# Nanobody substitutions against a Bacillaceae recombinase family protein

The target was a recombinase family protein from Bacillaceae, possibly a single domain of it. The modelled site lay mostly on helices, with a neighboring strand and loop.

Target sequence: MFRQLKLAVGYIRTASLETDVENIVRLKQERISRYCTTRSILIEEIIVDRGSSGLSPLVMRIGGGMLIDYIMKGETDCIVVHHLFELSRDIEELHCLLKIFKEKGITLIDLSILDSEKML

Starting nanobody (VHH): EVQLVESGGGLVQPGGSLRLSCAASGFTFIESYIAWFRQAPGKEREGVSGIFVGLRLTYYADSVKGRFTISSDNAKNTVYLQMNSLRPEDTAVYYCARIVFHGRRGVPPTITIYWGKGTLVTVSS

Predicted complex (target, then binder):
């Protein structure tokens, strides 16, 4: 079967309760949307976990659990994050997640890396 | 219809072991997120362990890490909780649960939880 469009799920995590959380979320949502729109990538969902620690397991966050569910069901082609550490600050968990992404054929897009490349 | 049937609860001495089983039906097992919760008398229900079956991705509450192991047998549509080095503090009704995620664009994610009836574990002399 031939697929014409890439499907993406965006994931955003914000740290503890901050007075500016909604503005941060809005800006991150806009950046994910711009990236996908300019590359003809269809956004299925932008999932947001507010006030969550990067050291807590991803699956223990409601949004994080939903992200993993998309992956398990084969319902997305790529995951877009502002920074890899939004998924987890636990290096062992990150390595496990990256192995899962590779096995499921999921492209991880870390927007912070793209910014670094442009600075060169 | 979604069904979750727990078994394996009972009375055990401190330091002992039990294995709980959760037989599942009425949904696609390998695409499911199944978790164990427990509720001690006078306390709120708390998460113990969970598994994304198709990924074999597991988690554990800090209080049970190293003592409890979650696993699945996909041929039997069954999730297990192996409980070792049991303590009196582990006394609770243990519930198997299926967690289903729901999302709509522009709306925060929500969950539906399908609960089993529970199985009692008592850790006592």
């Amino acid at each position: 079967m031939f697929r014409q469009l890439k499907l993406a799920v965006g994931y955003i995590r914000t740290a503890s309760l901050e007075t500016d959380v909604e503005n941060i979320v809005r800006l991150k949502q806009e950046r994910i949307s711009r990236y996908c729109t300019t590359r003809s990538i269809l956004i299925e969902e932008i999932i947001v976990d507010r006030g969550s620690s990067g050291l807590s397991p991803l699956v223990m966050r409601i949004g994080g659990g939903m992200l993993i569910d998309y992956i398990m069901k084969g319902e997305t082609d790529c995951i877009v994050v502002h920074h890899l550490f939004e998924l987890s600050r636990d290096i062992e968990e990150l390595h496990c997640l990256l192995k899962i992404f590779k096995e499921k054929g999921i492209t991880l897009i870390d927007l912070s890396i793209l910014d670094s490349e442009k600075m060169l | 219809e979604v069904q979750l049937v727990e078994s394996g609860g009972g009375l055990v001495q401190p330091g002992g072991s039990l294995r709980l089983s959760c037989a599942a039906s009425g949904f696609t097992f390998i695409e499911s997120y199944i978790a164990w919760f427990r509720q001690a008398p006078g306390k709120e229900r708390e998460g113990v362990s969970g598994i994304f079956v198709g990924l074999r991705l597991t988690y554990y509450a800090d209080s049970v890490k190293g003592r409890f192991t979650i696993s699945s047998d996909n041929a039997k549509n069954t999730v297990y909780l192996q409980m070792n080095s049991l303590r009196p503090e582990d006394t609770a009704v243990y519930y198997c649960a299926r967690i289903v995620f729901h999302g709509r664009r522009g709306v925060p994610p929500t969950i539906t939880i399908y609960w089993g009836k529970g199985t009692l574990v008592t850790v006592s002399s």

All structures and effects on binding were computed, not measured. Residues are numbered sequentially along each chain, not by an antibody convention.

## Trial 1: F101E

F101E replaced Phe101 in the binder's CDR3, which lay against target Gly65, Met66 and Asp69. Predicted binding was greatly reduced relative to the starting design. No reliable pose emerged, probably because glutamate removed the ring's packing and brought a negative charge near Asp69.

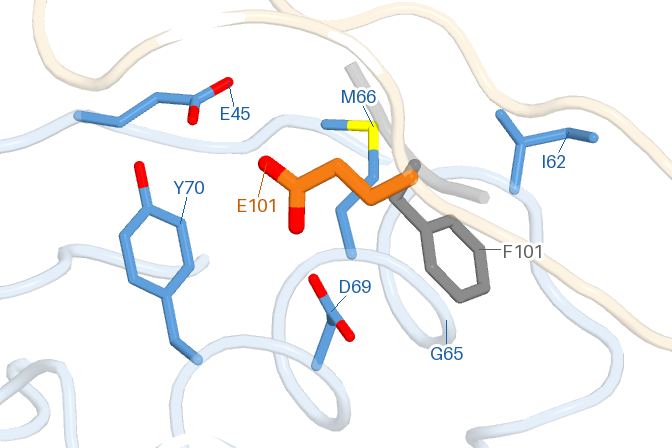
F101E near target Gly65, Met66 and Asp69, with the old side chain gray, the new one orange and target residues blue. These views use one predicted model apiece and draw its polar contacts as dashes; the text follows the consensus of the predictions, so the two can differ.

## Trial 2: E31S+V53I+I111A

Before these substitutions, binder Glu31 in CDR1 rested on target Lys73, while Val53 in CDR2 and Ile111 in CDR3 grazed target Met72 and Ile62, respectively. The calculation strongly disfavored the combination. The nanobody could not be placed confidently, and no single substitution could be blamed.

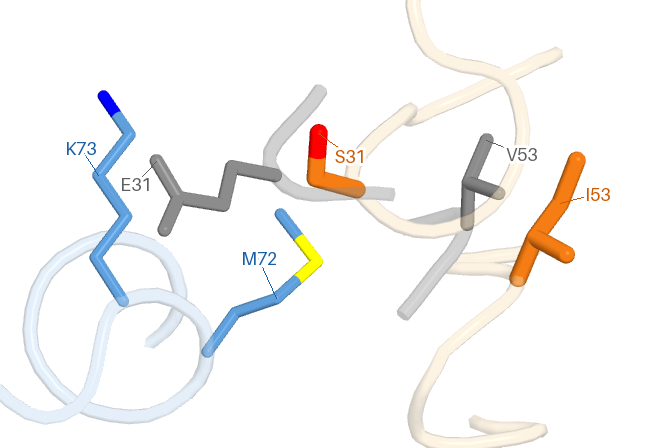
E31S+V53I with target Met72 and Lys73.

## Trial 3: I113T

I113T put a smaller, polar side chain in place of CDR3 Ile113, which had no persistent target contact. The variant was far inferior to the starting design by the score. It had no dependable pose, a loss the contacts did not explain.

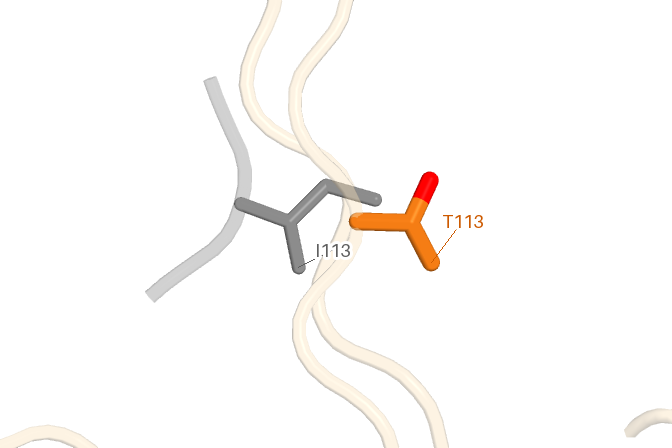
I113T, with no target residue close enough to draw.

## Trial 4: F101T

F101T exchanged the binder ring covering target Gly65, Met66 and Asp69 for threonine. Predicted binding fell sharply, and the pose became uncertain. Since threonine is uncharged, this suggested that losing the ring was damaging in itself.

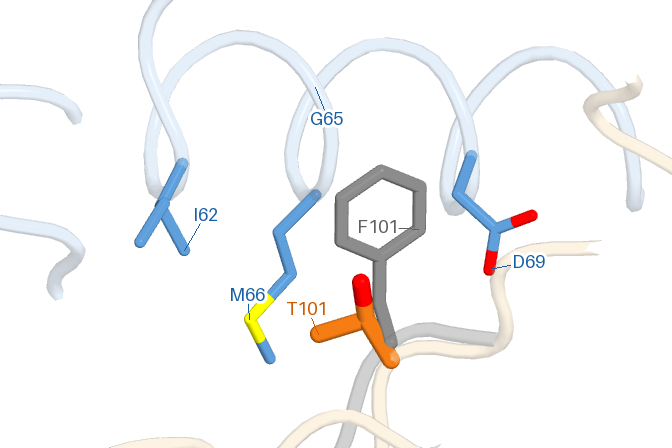
F101T laid onto the earlier pose, with target Ile62, Gly65, Met66 and Asp69.

## Trial 5: Y33N+R104K+I111A

These substitutions changed marginal contacts: CDR1 Tyr33 brushed target Val59 and Met72, while CDR3 Arg104 and Ile111 just reached target Glu45 and Ile62, respectively. The calculation favored the combination, which became the best design so far.

Binder Asn33 still grazed target Met72 and binder Lys104 target Glu45, but Ala111 made no lasting contact. Binder Phe52 also lost its packing against target Asp69. These contacts neither explained the gain nor singled out a substitution.

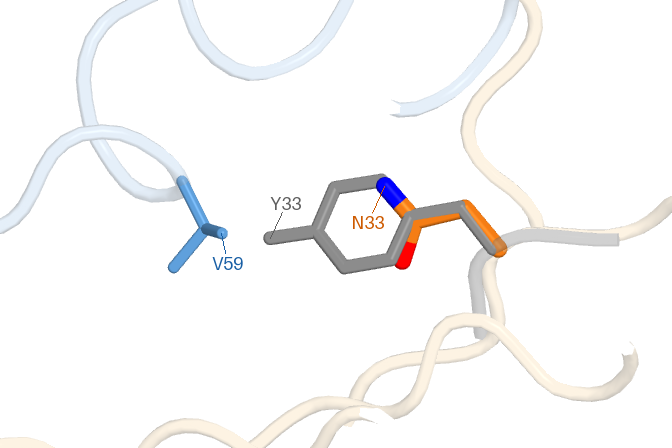
Y33N beside target Val59.

## Trial 6: R56G+K104R+T112Y

Of the binder residues changed here, Arg56 in CDR2 and Thr112 in CDR3 had no regular target contact, and Lys104 lightly touched target Glu45. Predicted binding was essentially unchanged, and the substitutions were not kept. Gly56 and Tyr112 stayed off the target and Arg104 retained the same charge and light contact, which probably left the interface much as it was.

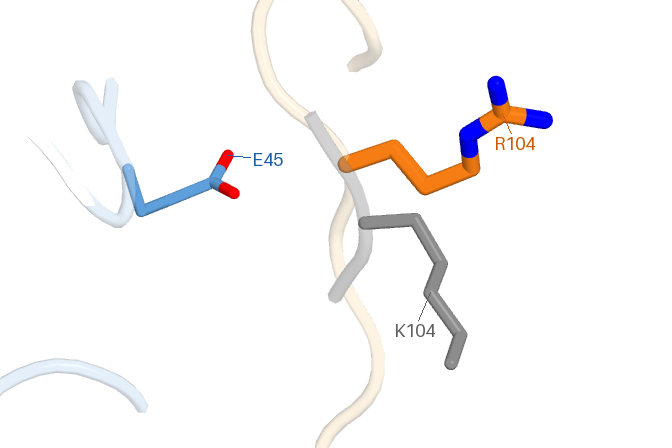
Binder K104R beside target Glu45.

## Trial 7: F101L

F101L placed an aliphatic side chain where binder Phe101 met target Gly65, Met66 and Asp69. By the score, it was far inferior to the best design so far, and no convincing pose was found. Hydrophobicity alone seemed insufficient. Glycine leaves a helix's backbone exposed, and a flat ring may cover that surface better than branched leucine.

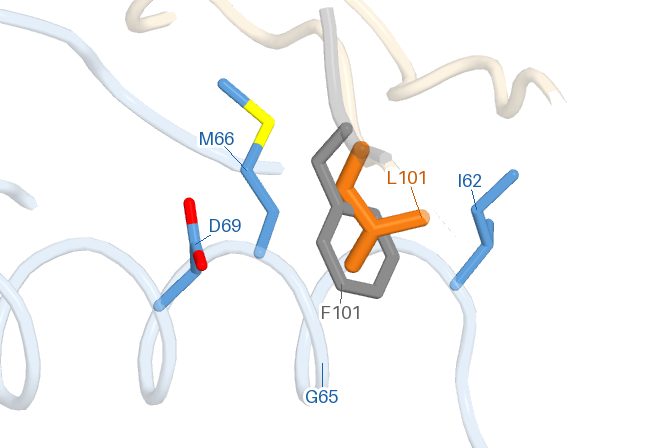
F101L laid onto the earlier pose, with target Ile62, Gly65, Met66 and Asp69.

## Trial 8: T110Y

T110Y enlarged CDR3 Thr110, which skimmed target Ile62. The calculation showed no real preference, so threonine stayed. Tyrosine made the same faint contact, suggesting that its ring found no additional surface to cover.

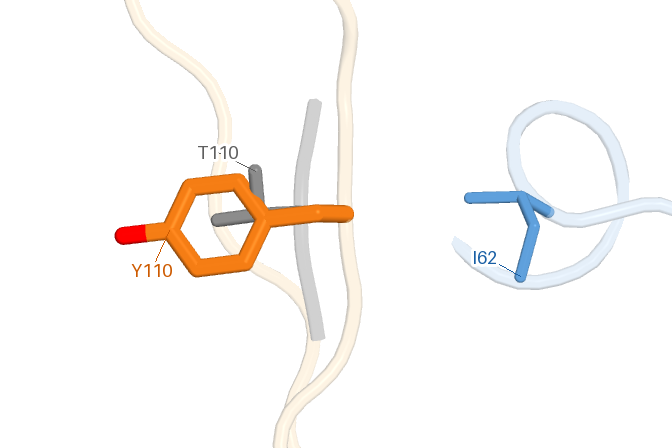
T110Y beside target Ile62.

## Trial 9: E31K

E31K reversed the charge of binder Glu31, which lay against target Lys73. Predicted binding remained about the same, and glutamate was retained. Lys31 also packed against Lys73, so this contact probably depended more on the side chains' hydrocarbon portions than on charge attraction.

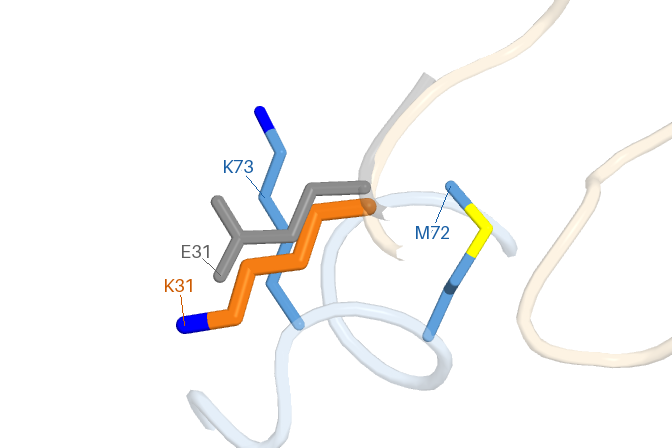
E31K with target Met72 and Lys73.

## Trial 10: G103P

G103P introduced proline at CDR3 Gly103, which had only glancing contact with target Glu45 and Met66. Predicted binding improved, making this the best design so far.

Pro103 settled against target Tyr70. Elsewhere, binder Lys104 gained packing against target Glu44, binder Pro109 reached target Ile47, and binder Phe52 recovered target Asp69. Proline stacks well on aromatic rings and restricts the backbone, so it may have both added a contact and held CDR3 in a shape that suited the target's strand.

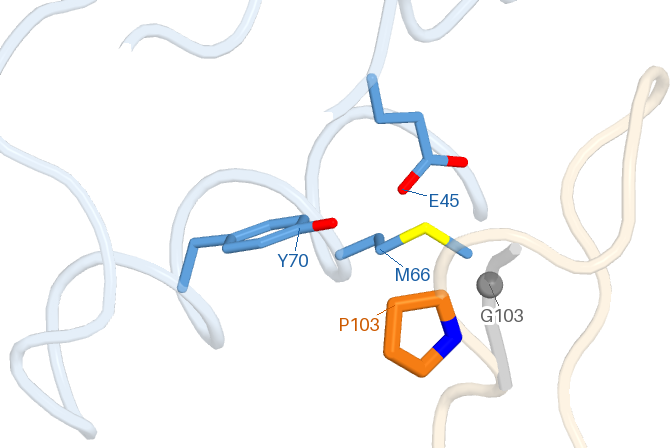
G103P with target Glu45, Met66 and Tyr70.

## Trial 11: T112E

T112E added a negative charge at binder Thr112, which made no sustained target contact. The variant was strongly disfavored by the calculation. Glu112 also stayed off the target, but binder Pro109 lost its packing against target Ile47. Since tyrosine had been tolerated here in trial 6, the charge may have shifted CDR3, although the contacts left the size of the loss unexplained.

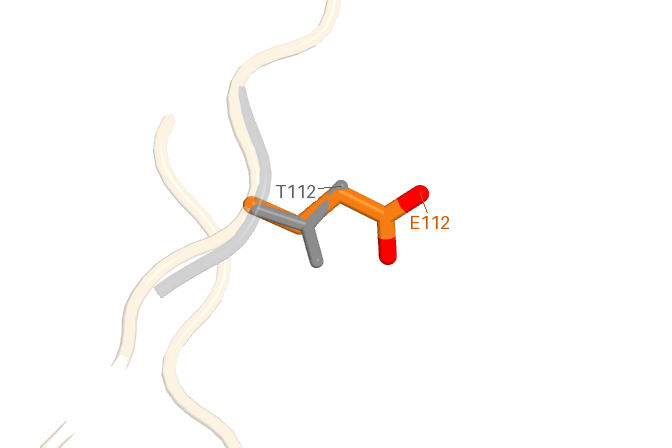
T112E, with no target residue close enough to draw.

## Trial 12: F52S

F52S removed the ring of CDR2 Phe52, which sat among target Val59, Gly65, Ile68, Asp69 and Met72. A large reduction in predicted binding followed, with no trustworthy pose. Small, polar serine presumably could not fill this largely hydrophobic patch.

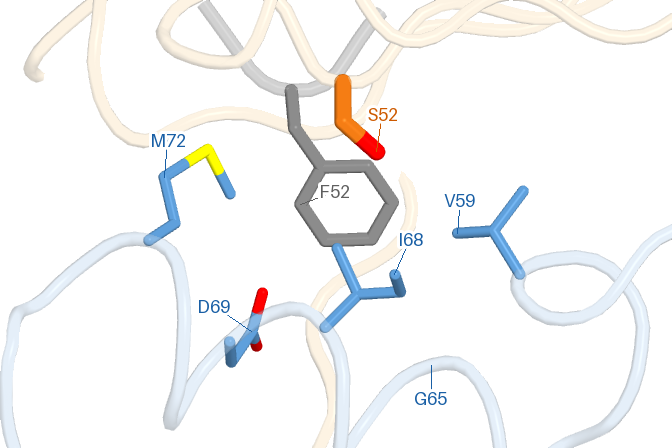
F52S with target Val59, Gly65, Ile68, Asp69 and Met72.

## Trial 13: G54S+F101S+P109N

In the best design so far, CDR2 Gly54 grazed target Met72, binder Phe101 covered target Ile62, Gly65, Met66 and Asp69, and binder Pro109 lay against target Ile47, Ile62, Gly63 and Met66. With all three substituted, the design was far inferior by the score and could not be reliably positioned. Given the other variants at 101, losing that ring may have been enough; the effects of G54S and P109N could not be separated.

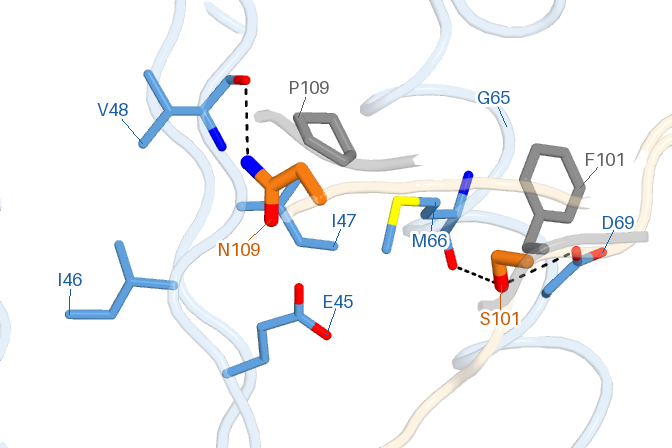
P109N+F101S with target residues including Ile47, Gly65, Met66 and Asp69.

## Trial 14: K104R

K104R changed binder Lys104, which by then packed against target Glu44 and Glu45 and made a backbone hydrogen bond to Glu45. The two designs were about level by the score, and lysine stayed. Arg104 preserved both interactions with Glu45 and hydrogen-bonded to the backbone of Glu44. Either long, positive side chain appeared to suit this acidic edge.

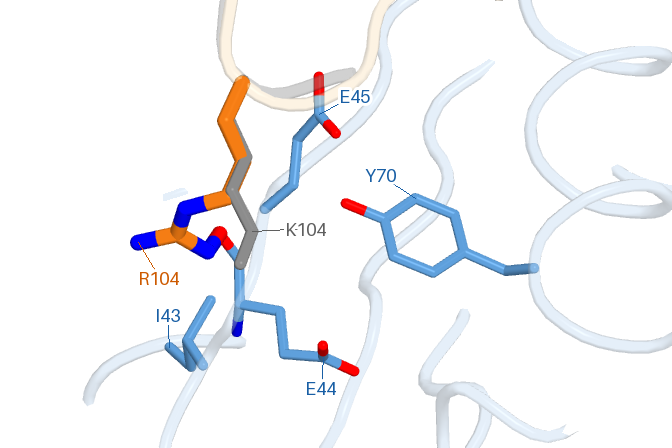
Binder K104R with target Ile43, Glu44, Glu45 and Tyr70.

## Trial 15: I113T

I113T was made in the design carrying Y33N+G103P+R104K+I111A, where binder Ile113 still lacked a stable target contact. The variant was superior by the score and became the best design so far. Thr113 did not engage the target either, so the contacts offered no explanation. The same substitution had been strongly disfavored in trial 3, and the intervening changes may have altered what CDR3 could accommodate.

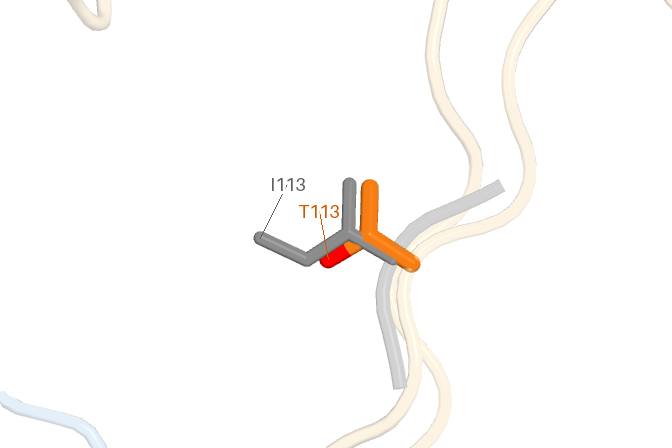
I113T, with no target residue near enough to show.

## Trial 16: P103G

P103G restored glycine in place of binder Pro103, which rested on target Tyr70. Predicted binding was reduced, and proline was kept.

Gly103 only brushed target Glu45 and Met66. Binder Lys104 lost its packing against target Glu44 and Glu45 and its salt bridge to Glu44. New CDR2 contacts, Leu55 with target Ile71 and Leu57 with target Val59, apparently did not compensate. The reversal supported the idea that proline helped position its neighbor.

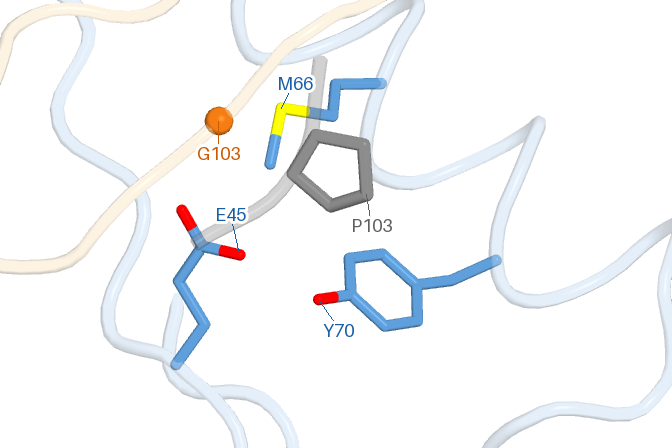
P103G with target Glu45, Met66 and Tyr70.

## The final design and what the target wanted

The overall best design came from trial 15 and carried Y33N+G103P+R104K+I111A+I113T. It was far superior to the start by the score, and its interface was predicted with confidence.

Final sequence: EVQLVESGGGLVQPGGSLRLSCAASGFTFIESNIAWFRQAPGKEREGVSGIFVGLRLTYYADSVKGRFTISSDNAKNTVYLQMNSLRPEDTAVYYCARIVFHPKRGVPPTATTYWGKGTLVTVSS

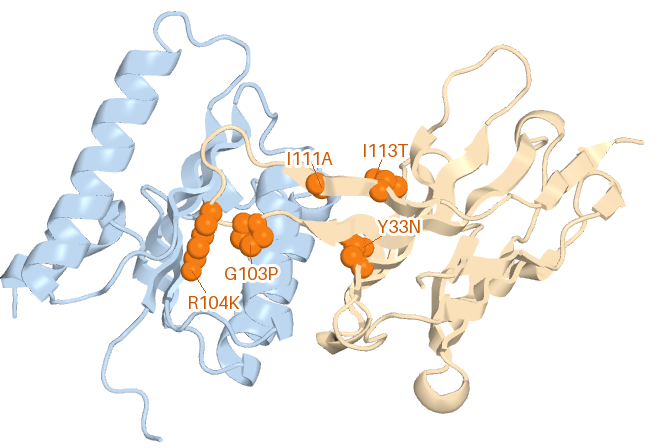
The final complex, with the target pale blue, the binder pale orange and side chains that differ from the start as orange spheres.

The predictions favored phenylalanine at binder positions 52 and 101, over the helical surface around target Gly65. In CDR2, Leu55 and Leu57 together covered target Ile68, Met72, Ile100 and the target's own Lys104, while binder Tyr59 met target Val59 and Met60. In CDR3, Val107 reached target Val48, and Pro109 spanned target Ile47, Ile62, Gly63 and Met66. These surrounding, mostly nonpolar contacts were never tested individually.

Toward the strand, the calculation favored proline at binder 103 against target Tyr70, and accepted lysine or arginine at binder 104 beside target Glu44 and Glu45. Reversing the charge at binder 31 or adding a ring at 110 gained nothing, and threonine at 113 helped only in the later background. The predictions argued against smaller or nonaromatic replacements for either phenylalanine, glycine at binder 103 and glutamate at binder 112.